A shallow patch on the target made of helix, strand and loop, with oily side chains at its centre and acidic ones towards its rim, is the surface this nanobody covers. The target is the AraC effector-binding domain-containing protein from an Actinomycetes bacterium. Every structure here, and every effect on binding, was computed by a structure prediction model; none was measured in a laboratory.

Target sequence: MKPGFPGHTNPQEFRTPTWAERDTVCVVIHPELIDLQATPAVVTHHTTDAEHLTELFDEGFEALYTRLAAAGVAPTGAPFARYLSVGEIFEVELGVPTSEASSIPTVDLPECQAARLRYVGPYEGLRDACAQLFEWIGEYGRHPAGPFWESYVTDPRTEPDPAKRITDIYVPLAG
Starting nanobody sequence: EVQLVESGGGLVQAGGSLRLSCVASGIKLFGNIMAWYRQPPGNERDWVATIFLDMINYADSVKGRFTVSRDNAKNTLYLQMNSLEPEDTATYYCWDRFNNIWGQGTLVTVSS

The two are predicted to dock like this:
Amino acid sequence: MKPGFPGHTNPQEFRTPTWAERDTVCVVIHPELIDLQATPAVVTHHTTDAEHLTELFDEGFEALYTRLAAAGVAPTGAPFARYLSVGEIFEVELGVPTSEASSIPTVDLPECQAARLRYVGPYEGLRDACAQLFEWIGEYGRHPAGPFWESYVTDPRTEPDPAKRITDIYVPLAG
Amino acid sequence: EVQLVESGGGLVQAGGSLRLSCVASGIKLFGNIMAWYRQPPGNERDWVATIFLDMINYADSVKGRFTVSRDNAKNTLYLQMNSLEPEDTATYYCWDRFNNIWGQGTLVTVSS
């Protein structure tokens, strides 16, 4: 578990500097460029509307971990949600990294350079964290290439405090 | 207070083009799930397109003819409509999925 920047409880503090568009204080997280290796994962593909994403994630990850346990396949990393398309209906790939030598078919998270942001806090703040990362990519003169994903580093069942929750956001970059 | 204001609708002949705008206040469009919907006269609202970050998707009926874009500095969402057909006649709405806020709509009439 990595510590994040402290949250702001806002009893009497003035607004944060100009990059923040809201009255709430945002913890500044430094995005980074990272080289990713192809990472095999067991995935399930889902379609849902945005209103029901939470239920999908709860049920979908439970099903994934049950399937892995039944097959004797060990996770090698944190579970993730990869956003394949947005529309009237969202297409979302839920996955758990595993080894390639698997009795269950796998797909790869891409080998690429990516922008990465570690977000610490409740899931309600993920939208703004994603926006911050995409803005940083543009300010850095780079371009997203392909679906981004969120890796849920902390397990909410063993770390119930939403303020301590860690989610890593990965955006593949064009060449 | 979140507010969405559409504009740019009007009367256009088939084969023509229009560009709709949706100006947002009270929210930042970038990072929000935003959509264009349309309501043909006497019918239900139909999905047209969704934009989330750099992801954009279109209904099959408008692919290749309509293009969504966003100007983050002006906090404005656009719908460029080309090769318009009489079936595109509708009131067009922008929608903020996160806050479930709709604009007032802008009427597009495509004459044959």
């Amino acid at each position: 578990m990595k510590p994040g920047f402290p949250g702001h409880t806002n009893p009497q503090e003035f607004r944060t500097p100009t990059w923040a568009e809201r009255d709430t204080v945002c913890v500044v997280i430094h995005p980074e460029l990272i080289d990713l290796q192809a990472t095999p994962a067991v995935v399930t593909h889902h379609t849902t509307d945005a209103e029901h994403l939470t239920e999908l994630f709860d049920e979908g990850f439970e099903a994934l971990y049950t399937r892995l346990a039944a097959a004797g396949v060990a996770p090698t990393g944190a579970p993730f949600a990869r956003y394949l398309s947005v529309g009237e209906i969202f297409e979302v790939e839920l996955g758990v990294p595993t080894s390639e030598a698997s009795s269950i078919p796998t797909v790869d998270l891409p080998e690429c350079q990516a922008a990465r942001l570690r977000y610490v806090g409740p899931y309600e703040g993920l939208r703004d964290a994603c926006a911050q990362l995409f803005e940083w990519i543009g300010e850095y003169g780079r371009h997203p290439a392909g679906p981004f994903w969120e890796s849920y580093v902390t397990d909410p069942r063993t770390e119930p405090d939403p303020a301590k929750r860690i989610t890593d956001i990965y955006v593949p970059l064009a060449g | 207070e979140v507010q969405l204001v559409e504009s740019g609708g009007g009367l256009v002949q088939a084969g023509g083009s229009l560009r709709l705008s949706c100006v947002a206040s009270g929210i930042k469009l970038f990072g929000n799930i935003m959509a264009w919907y349309r309501q043909p006269p006497g019918n239900e609202r139909d999905w047209v397109a969704t934009i989330f970050l750099d992801m954009i998707n279109y209904a099959d009926s408008v692919k290749g003819r309509f293009t969504v874009s966003r100007d983050n500095a002006k906090n404005t969402l656009y719908l460029q409509m080309n090769s318009l057909e009489p079936e595109d006649t509708a009131t067009y709405y922008c929608w903020d999925r996160f806050n479930n806020i709709w604009g007032q709509g802008t009427l597009v009439t495509v004459s044959s």

Residues are numbered sequentially along each chain as shown. In the starting model, the nanobody's CDR2 covered most of the patch. Its L53 lay among the target's C130, A131, F134 and F148, F52 and M55 reached V86 and F148, and the side chains of T50 and N57 hydrogen-bonded to the backbone of G87 and V86. From CDR1, K28 formed a salt bridge with the target's E135, while F30 covered A131 and F134 and I33 met F90. From CDR3, R97 lay against A50 and E51, and F98 against R127.

The first mutant carried G31->A in CDR1. It was less likely to bind, by the model, so the starting design remained the template. G31 had only grazed the target's R127 and A131, and the model gave no dependable placement for A31. Even a methyl group may have been too much where glycine has no side chain.

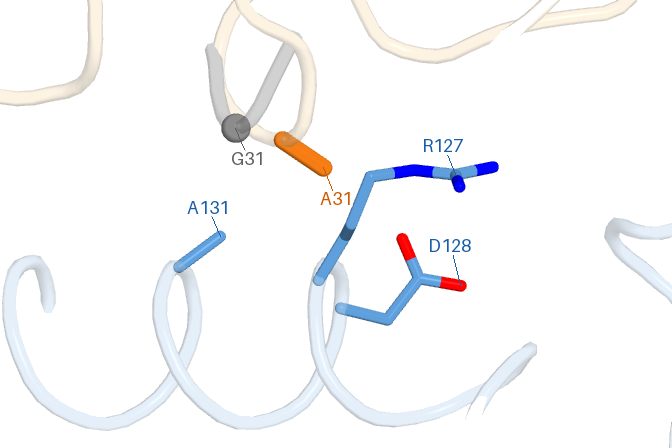
Close-up of G31->A, with the old side chain in gray, the new one in orange and the target's R127, D128 and A131 in blue. Dashes in these pictures mark polar contacts in a single prediction; the text follows the consensus of the predictions, so the two can differ.

K28->R, also in CDR1, came next. The predicted effect was positive, and R28 joined the template. K28 had paired with the target's E135; R28 paired with D128 instead, as the nanobody shifted and M55 lost S85. Both side chains are positive and both partners acidic, so the charge match was kept. Arginine's broader charged group may have suited this acidic spot better.

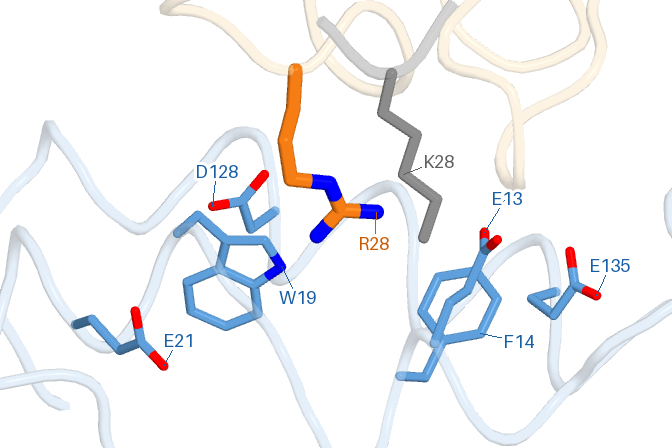
Close-up of K28->R near the target's D128 and E135.

The next mutation was T50->Y in CDR2. It was predicted to destabilize the complex, and the template did not change. T50 had touched the target's V86 and G87, and its side chain hydrogen-bonded to the backbone of G87. Y50 had no reliably modelled position. A likely reason is that the much larger ring did not fit beside the neighbours it had in this template.

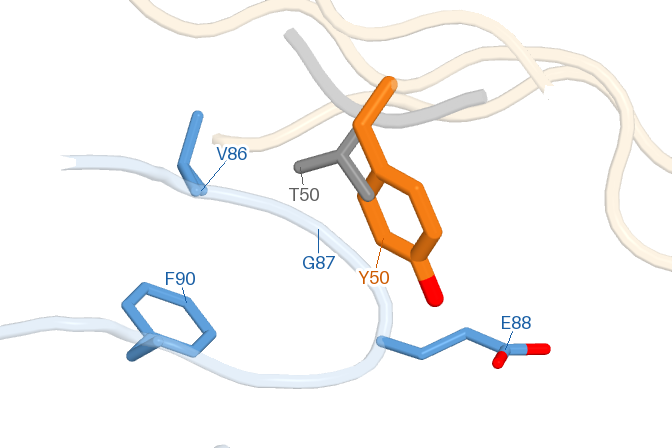
Close-up of T50->Y beside the target's V86, G87, E88 and F90.

L53->P followed, at the centre of CDR2. Computed binding went down sharply, and L53 was retained. The leucine had filled an oily site formed by the target's C130, A131, F134 and F148, whereas P53 could not be placed with any certainty. Proline is smaller and stiffens the chain, which probably cost the loop its fit.

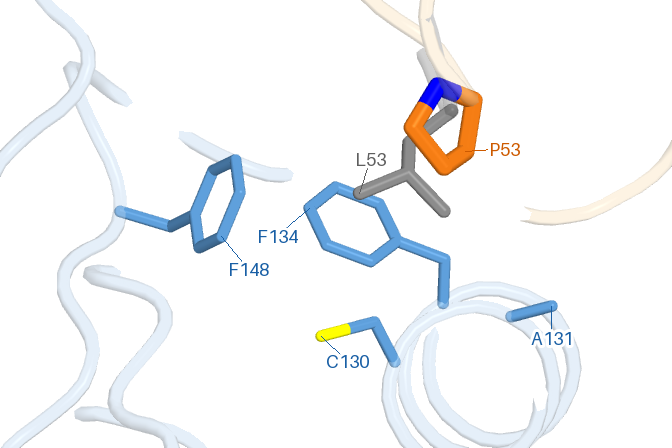
Close-up of L53->P, laid onto the earlier design's pose, with the target's C130, A131, F134 and F148.

The G26->A/T50->S mutant paired a CDR1 change with one in CDR2. Computed binding was essentially unchanged, so neither mutation was adopted. Position 26 had no steady contact before or after. S50 lost the hydrogen bond to the backbone of G87 and only brushed G87 and E88. The nanobody shifted: Y37 gained a hydrogen bond to the target's E88 and I33 reached V86, while W47 lost G87 and R97 lost A50. These gains may have offset the losses.

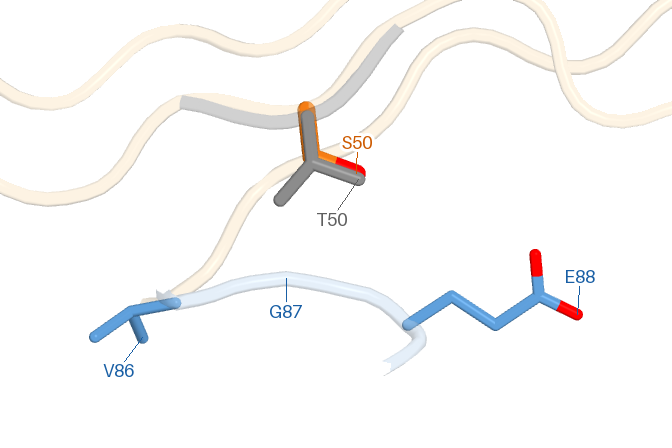
Close-up of T50->S near the target's V86, G87 and E88, with the old binder laid onto the new pose.

G31->E/L53->M again combined CDR1 and CDR2. This mutant was far less likely to bind, by the model, and the template stood. Neither new side chain had a trustworthy position, so the contacts of L53 with C130, A131, F134 and F148 could no longer be counted on. The pair was not separated, but a flexible methionine may fill the oily site less well, and E31 put a bulky charge where glycine had been.

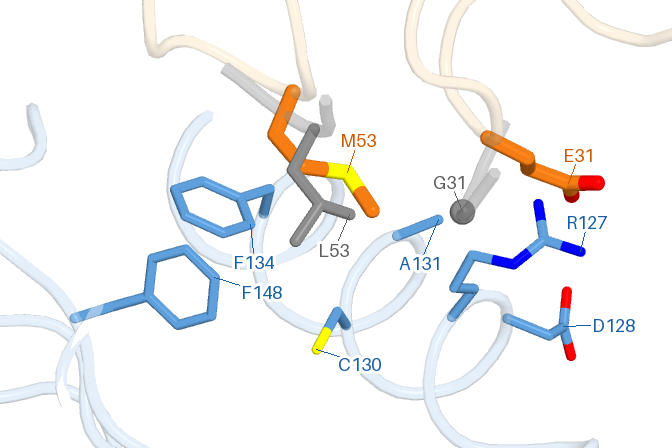
Close-up of G31->E and L53->M, with the target's R127, D128, C130, A131, F134 and F148.

W95->Y changed a CDR3 residue. It was predicted to stabilize the complex, and Y95 entered the template. Neither W95 nor Y95 had a steady contact with the target, although the nanobody's pose shifted. The contacts do not explain the gain.

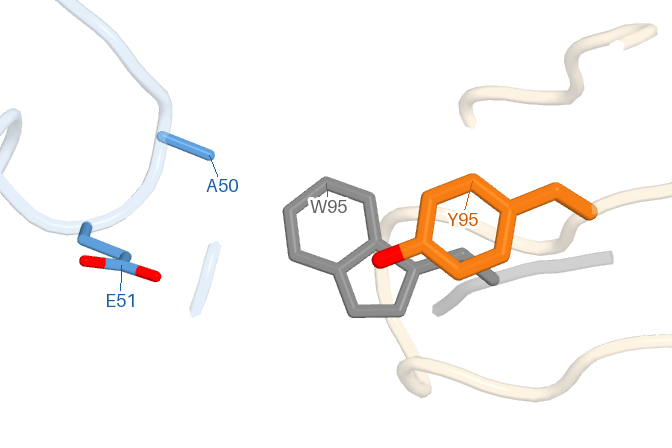
Close-up of W95->Y, with the target's A50 and E51.

The D54->G/F98->T mutant altered CDR2 and CDR3 together. The predicted effect was strongly negative, and both original residues stayed. D54 had rested against the target's F134 and P144, and F98 against R127; neither replacement was placed with confidence. Both mutations removed side-chain bulk from the interface, a plausible cause, though the shares of blame are unknown.

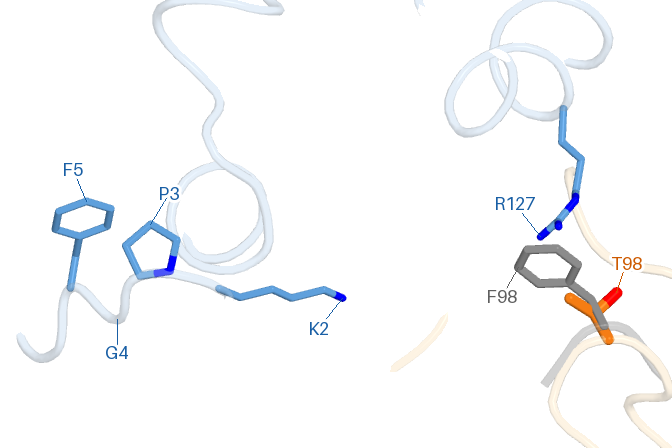
Close-up of F98->T, with the target's K2, P3, G4, F5 and R127.

F30->L/T50->Y/L53->F joined one CDR1 mutation to two in CDR2. Computed binding went up, and all three became part of the template. L30 kept A131 and E135 but lost F134. Y50 now lay along V86, G87 and E88, and F53 held the same four target residues as L53. Elsewhere, Y37 hydrogen-bonded to E88, R97 formed a salt bridge with E51, and F52 reached F90, while W47 lost G87 and E88 and M55 lost V86. T50->Y alone had been unfavorable in an earlier template, so its new surroundings may have mattered; the gain cannot be assigned to any one mutation.

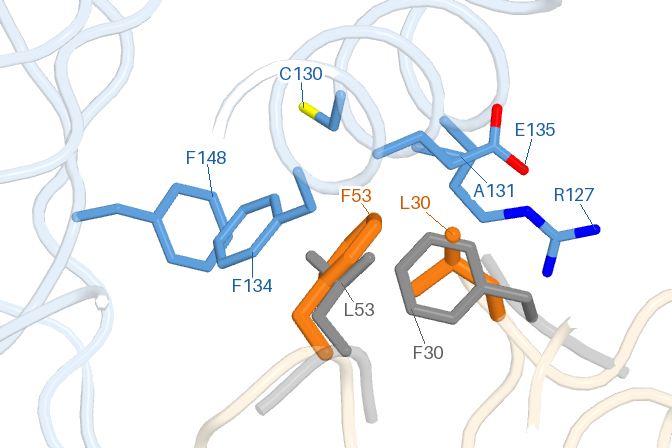
Close-up of F30->L and L53->F, with the target's R127, C130, A131, F134, E135 and F148.

Y50->T/F53->G/D54->G changed three CDR2 positions in that template. The mutant was predicted to destabilize the complex severely, and none of it was kept. T50 still touched V86 and G87 but lost E88. G53 merely skimmed F134 and P144, and G54 had only slight contact with P144. W47 regained G87 and E88, but Y37 lost its hydrogen bond to E88 and N57 lost the one to the backbone of V86. Emptying the oily site is a reasonable explanation, though the three effects were not separated.

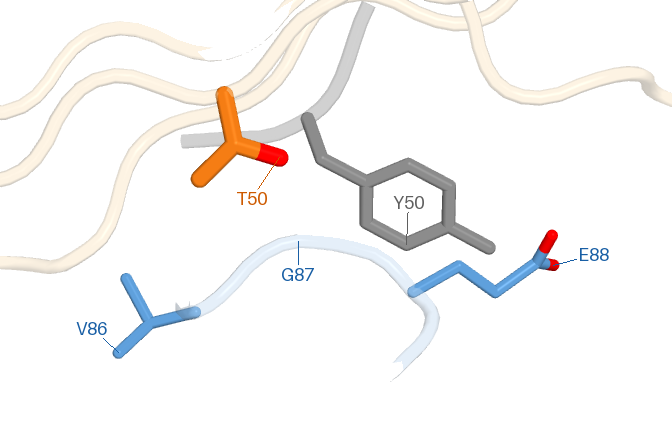
Close-up of Y50->T, with the target's V86, G87 and E88.

F53->Y tested one added hydroxyl. By the model, the mutant was about as likely to bind as the template, which kept F53. Y53 held C130, A131, F134 and F148, and its side chain also hydrogen-bonded to the backbone of R127. F52 exchanged F90 for F148, and W47 regained E88. The retained aromatic ring probably accounts for the similar result; the extra hydrogen bond brought no clear predicted benefit.

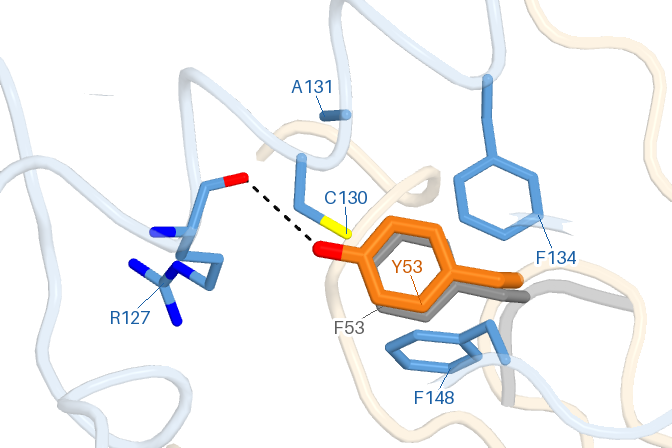
Close-up of F53->Y, with the target's R127, C130, A131, F134 and F148.

G31->M returned to CDR1. The mutant was less likely to bind, by the model, and G31 stayed. This was despite more contact: M31 covered the target's R127, D128 and A131, and its backbone hydrogen-bonded to R127. M55 also gained V86 and F148, though N57 no longer packed against V86. The contact list does not account for the loss, but a cost of adding a side chain at this glycine would fit.

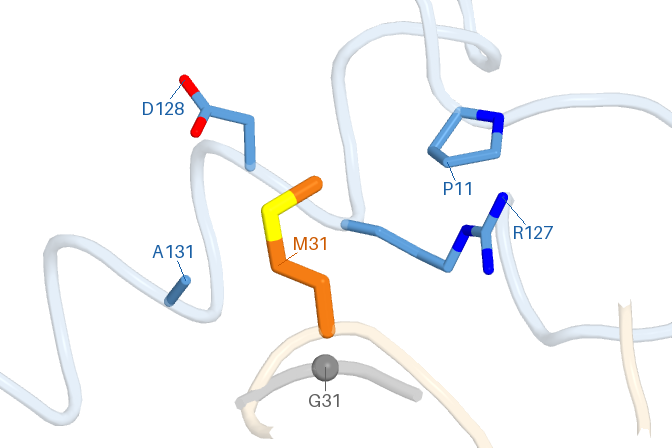
Close-up of G31->M, with the target's P11, R127, D128 and A131.

F52->L replaced an aromatic side chain in CDR2 with a smaller oily one. The predicted effect was close to neutral, so F52 remained. L52 kept V86 but lost F90. I33 and M55 both gained V86, and M55 gained F148, while N57 stopped packing against V86. Neighbouring oily contacts may have made up for the missing ring.

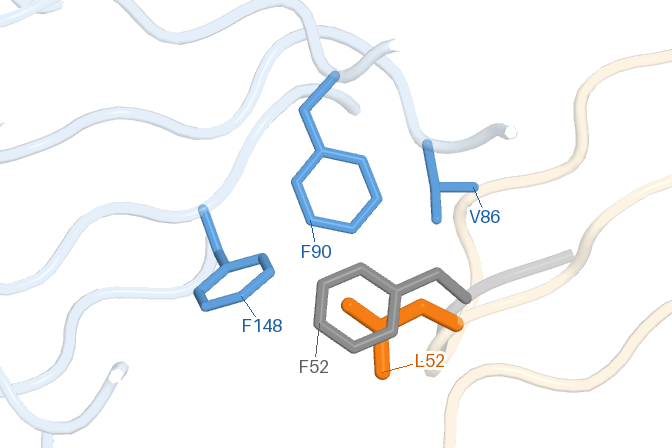
Close-up of F52->L, with the target's V86, F90 and F148.

D54->N/M55->L altered adjacent CDR2 residues. It was predicted to stabilize the complex, and both mutations were carried forward. N54 kept F134 and P144, and its side chain added a hydrogen bond to the backbone of G146. L55 met Y83, L84, V86 and F148, where M55 had held only Y83. L30 also regained F134. A neutral amide and a compact oily side chain both look suited to their surroundings, but their contributions were not isolated.

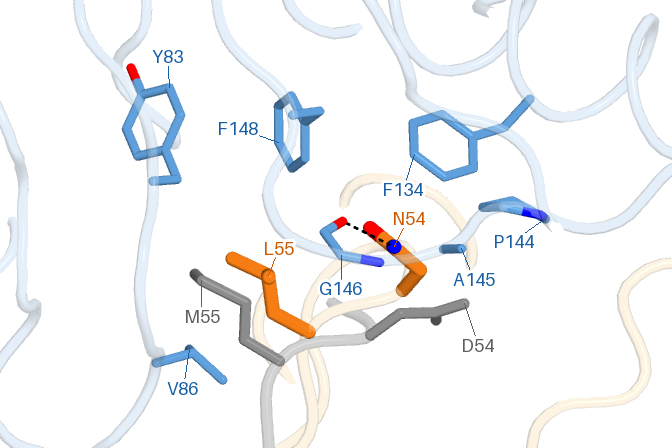
Close-up of D54->N and M55->L, with the target's Y83, V86, F134, P144, A145, G146 and F148.

R97->Y changed CDR3. Computed binding dropped steeply, and R97 stayed in the template. The arginine had formed a salt bridge with the target's E51, while the model was unsure where Y97 belonged. Tyrosine has no positive charge to pair with that acid, the likeliest reason for the fall.

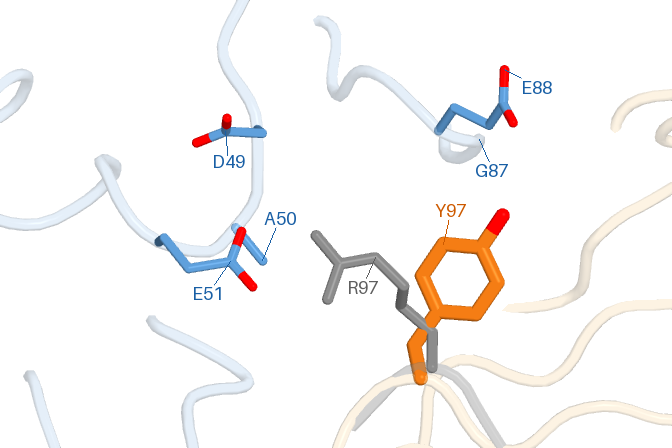
Close-up of R97->Y, laid onto the earlier design's pose, with the target's D49, A50, E51, G87 and E88.

F53->W/N57->Y put larger aromatic side chains at two CDR2 positions. The predicted effect was heavily negative, and the template was left alone. F53 had filled the site around C130, A131, F134 and F148, and N57 had hydrogen-bonded to the backbone of V86. Neither W53 nor Y57 was modelled with a secure position. Excess bulk is a fair suspicion at both places, but the pair was not tested apart.

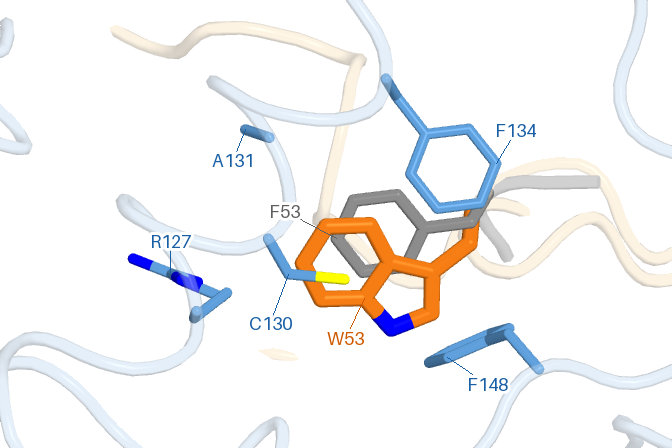
Close-up of F53->W, with the target's R127, C130, A131, F134 and F148.

The best design overall was the D54->N/M55->L mutant, which also carried K28->R, W95->Y and F30->L/T50->Y/L53->F. It was predicted to bind far better than the starting nanobody. In its model, R28 formed salt bridges with both D128 and E135 of the target.

Final nanobody sequence: EVQLVESGGGLVQAGGSLRLSCVASGIRLLGNIMAWYRQPPGNERDWVAYIFFNLINYADSVKGRFTVSRDNAKNTLYLQMNSLEPEDTATYYCYDRFNNIWGQGTLVTVSS

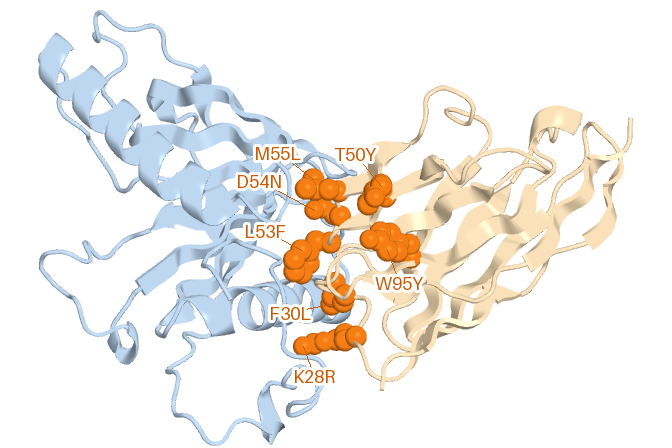
The whole final complex, with the target in pale blue, the nanobody in pale orange and the side chains that differ from the start as orange spheres.

The predictions favor a binder that centres CDR2 on the target's oily site. Position 53 carries much of this interface and wants a phenylalanine or tyrosine ring among C130, A131, F134 and F148; proline did badly alone, and methionine, glycine and tryptophan did badly in combinations. Position 55 appears to suit leucine, and position 54 asparagine, though these were tested only together. Position 52 accepts phenylalanine or leucine. N57 is worth keeping for its hydrogen bond to the backbone of V86, with the caution that its replacement was tested only alongside F53->W.

At the rim, the predictions favor positive charge: arginine at 28 facing D128 and E135, and arginine at 97 facing E51. Position 31 should stay glycine, since alanine and methionine each lowered predicted binding alone, and glutamate did so in a pair. Position 50 depends on its surroundings: tyrosine was unfavorable alone but part of a favorable triple. Tyrosine at 95 is favored for reasons the contacts do not show. Above all, avoid emptying or overfilling the site around position 53, and avoid removing the charge at 97.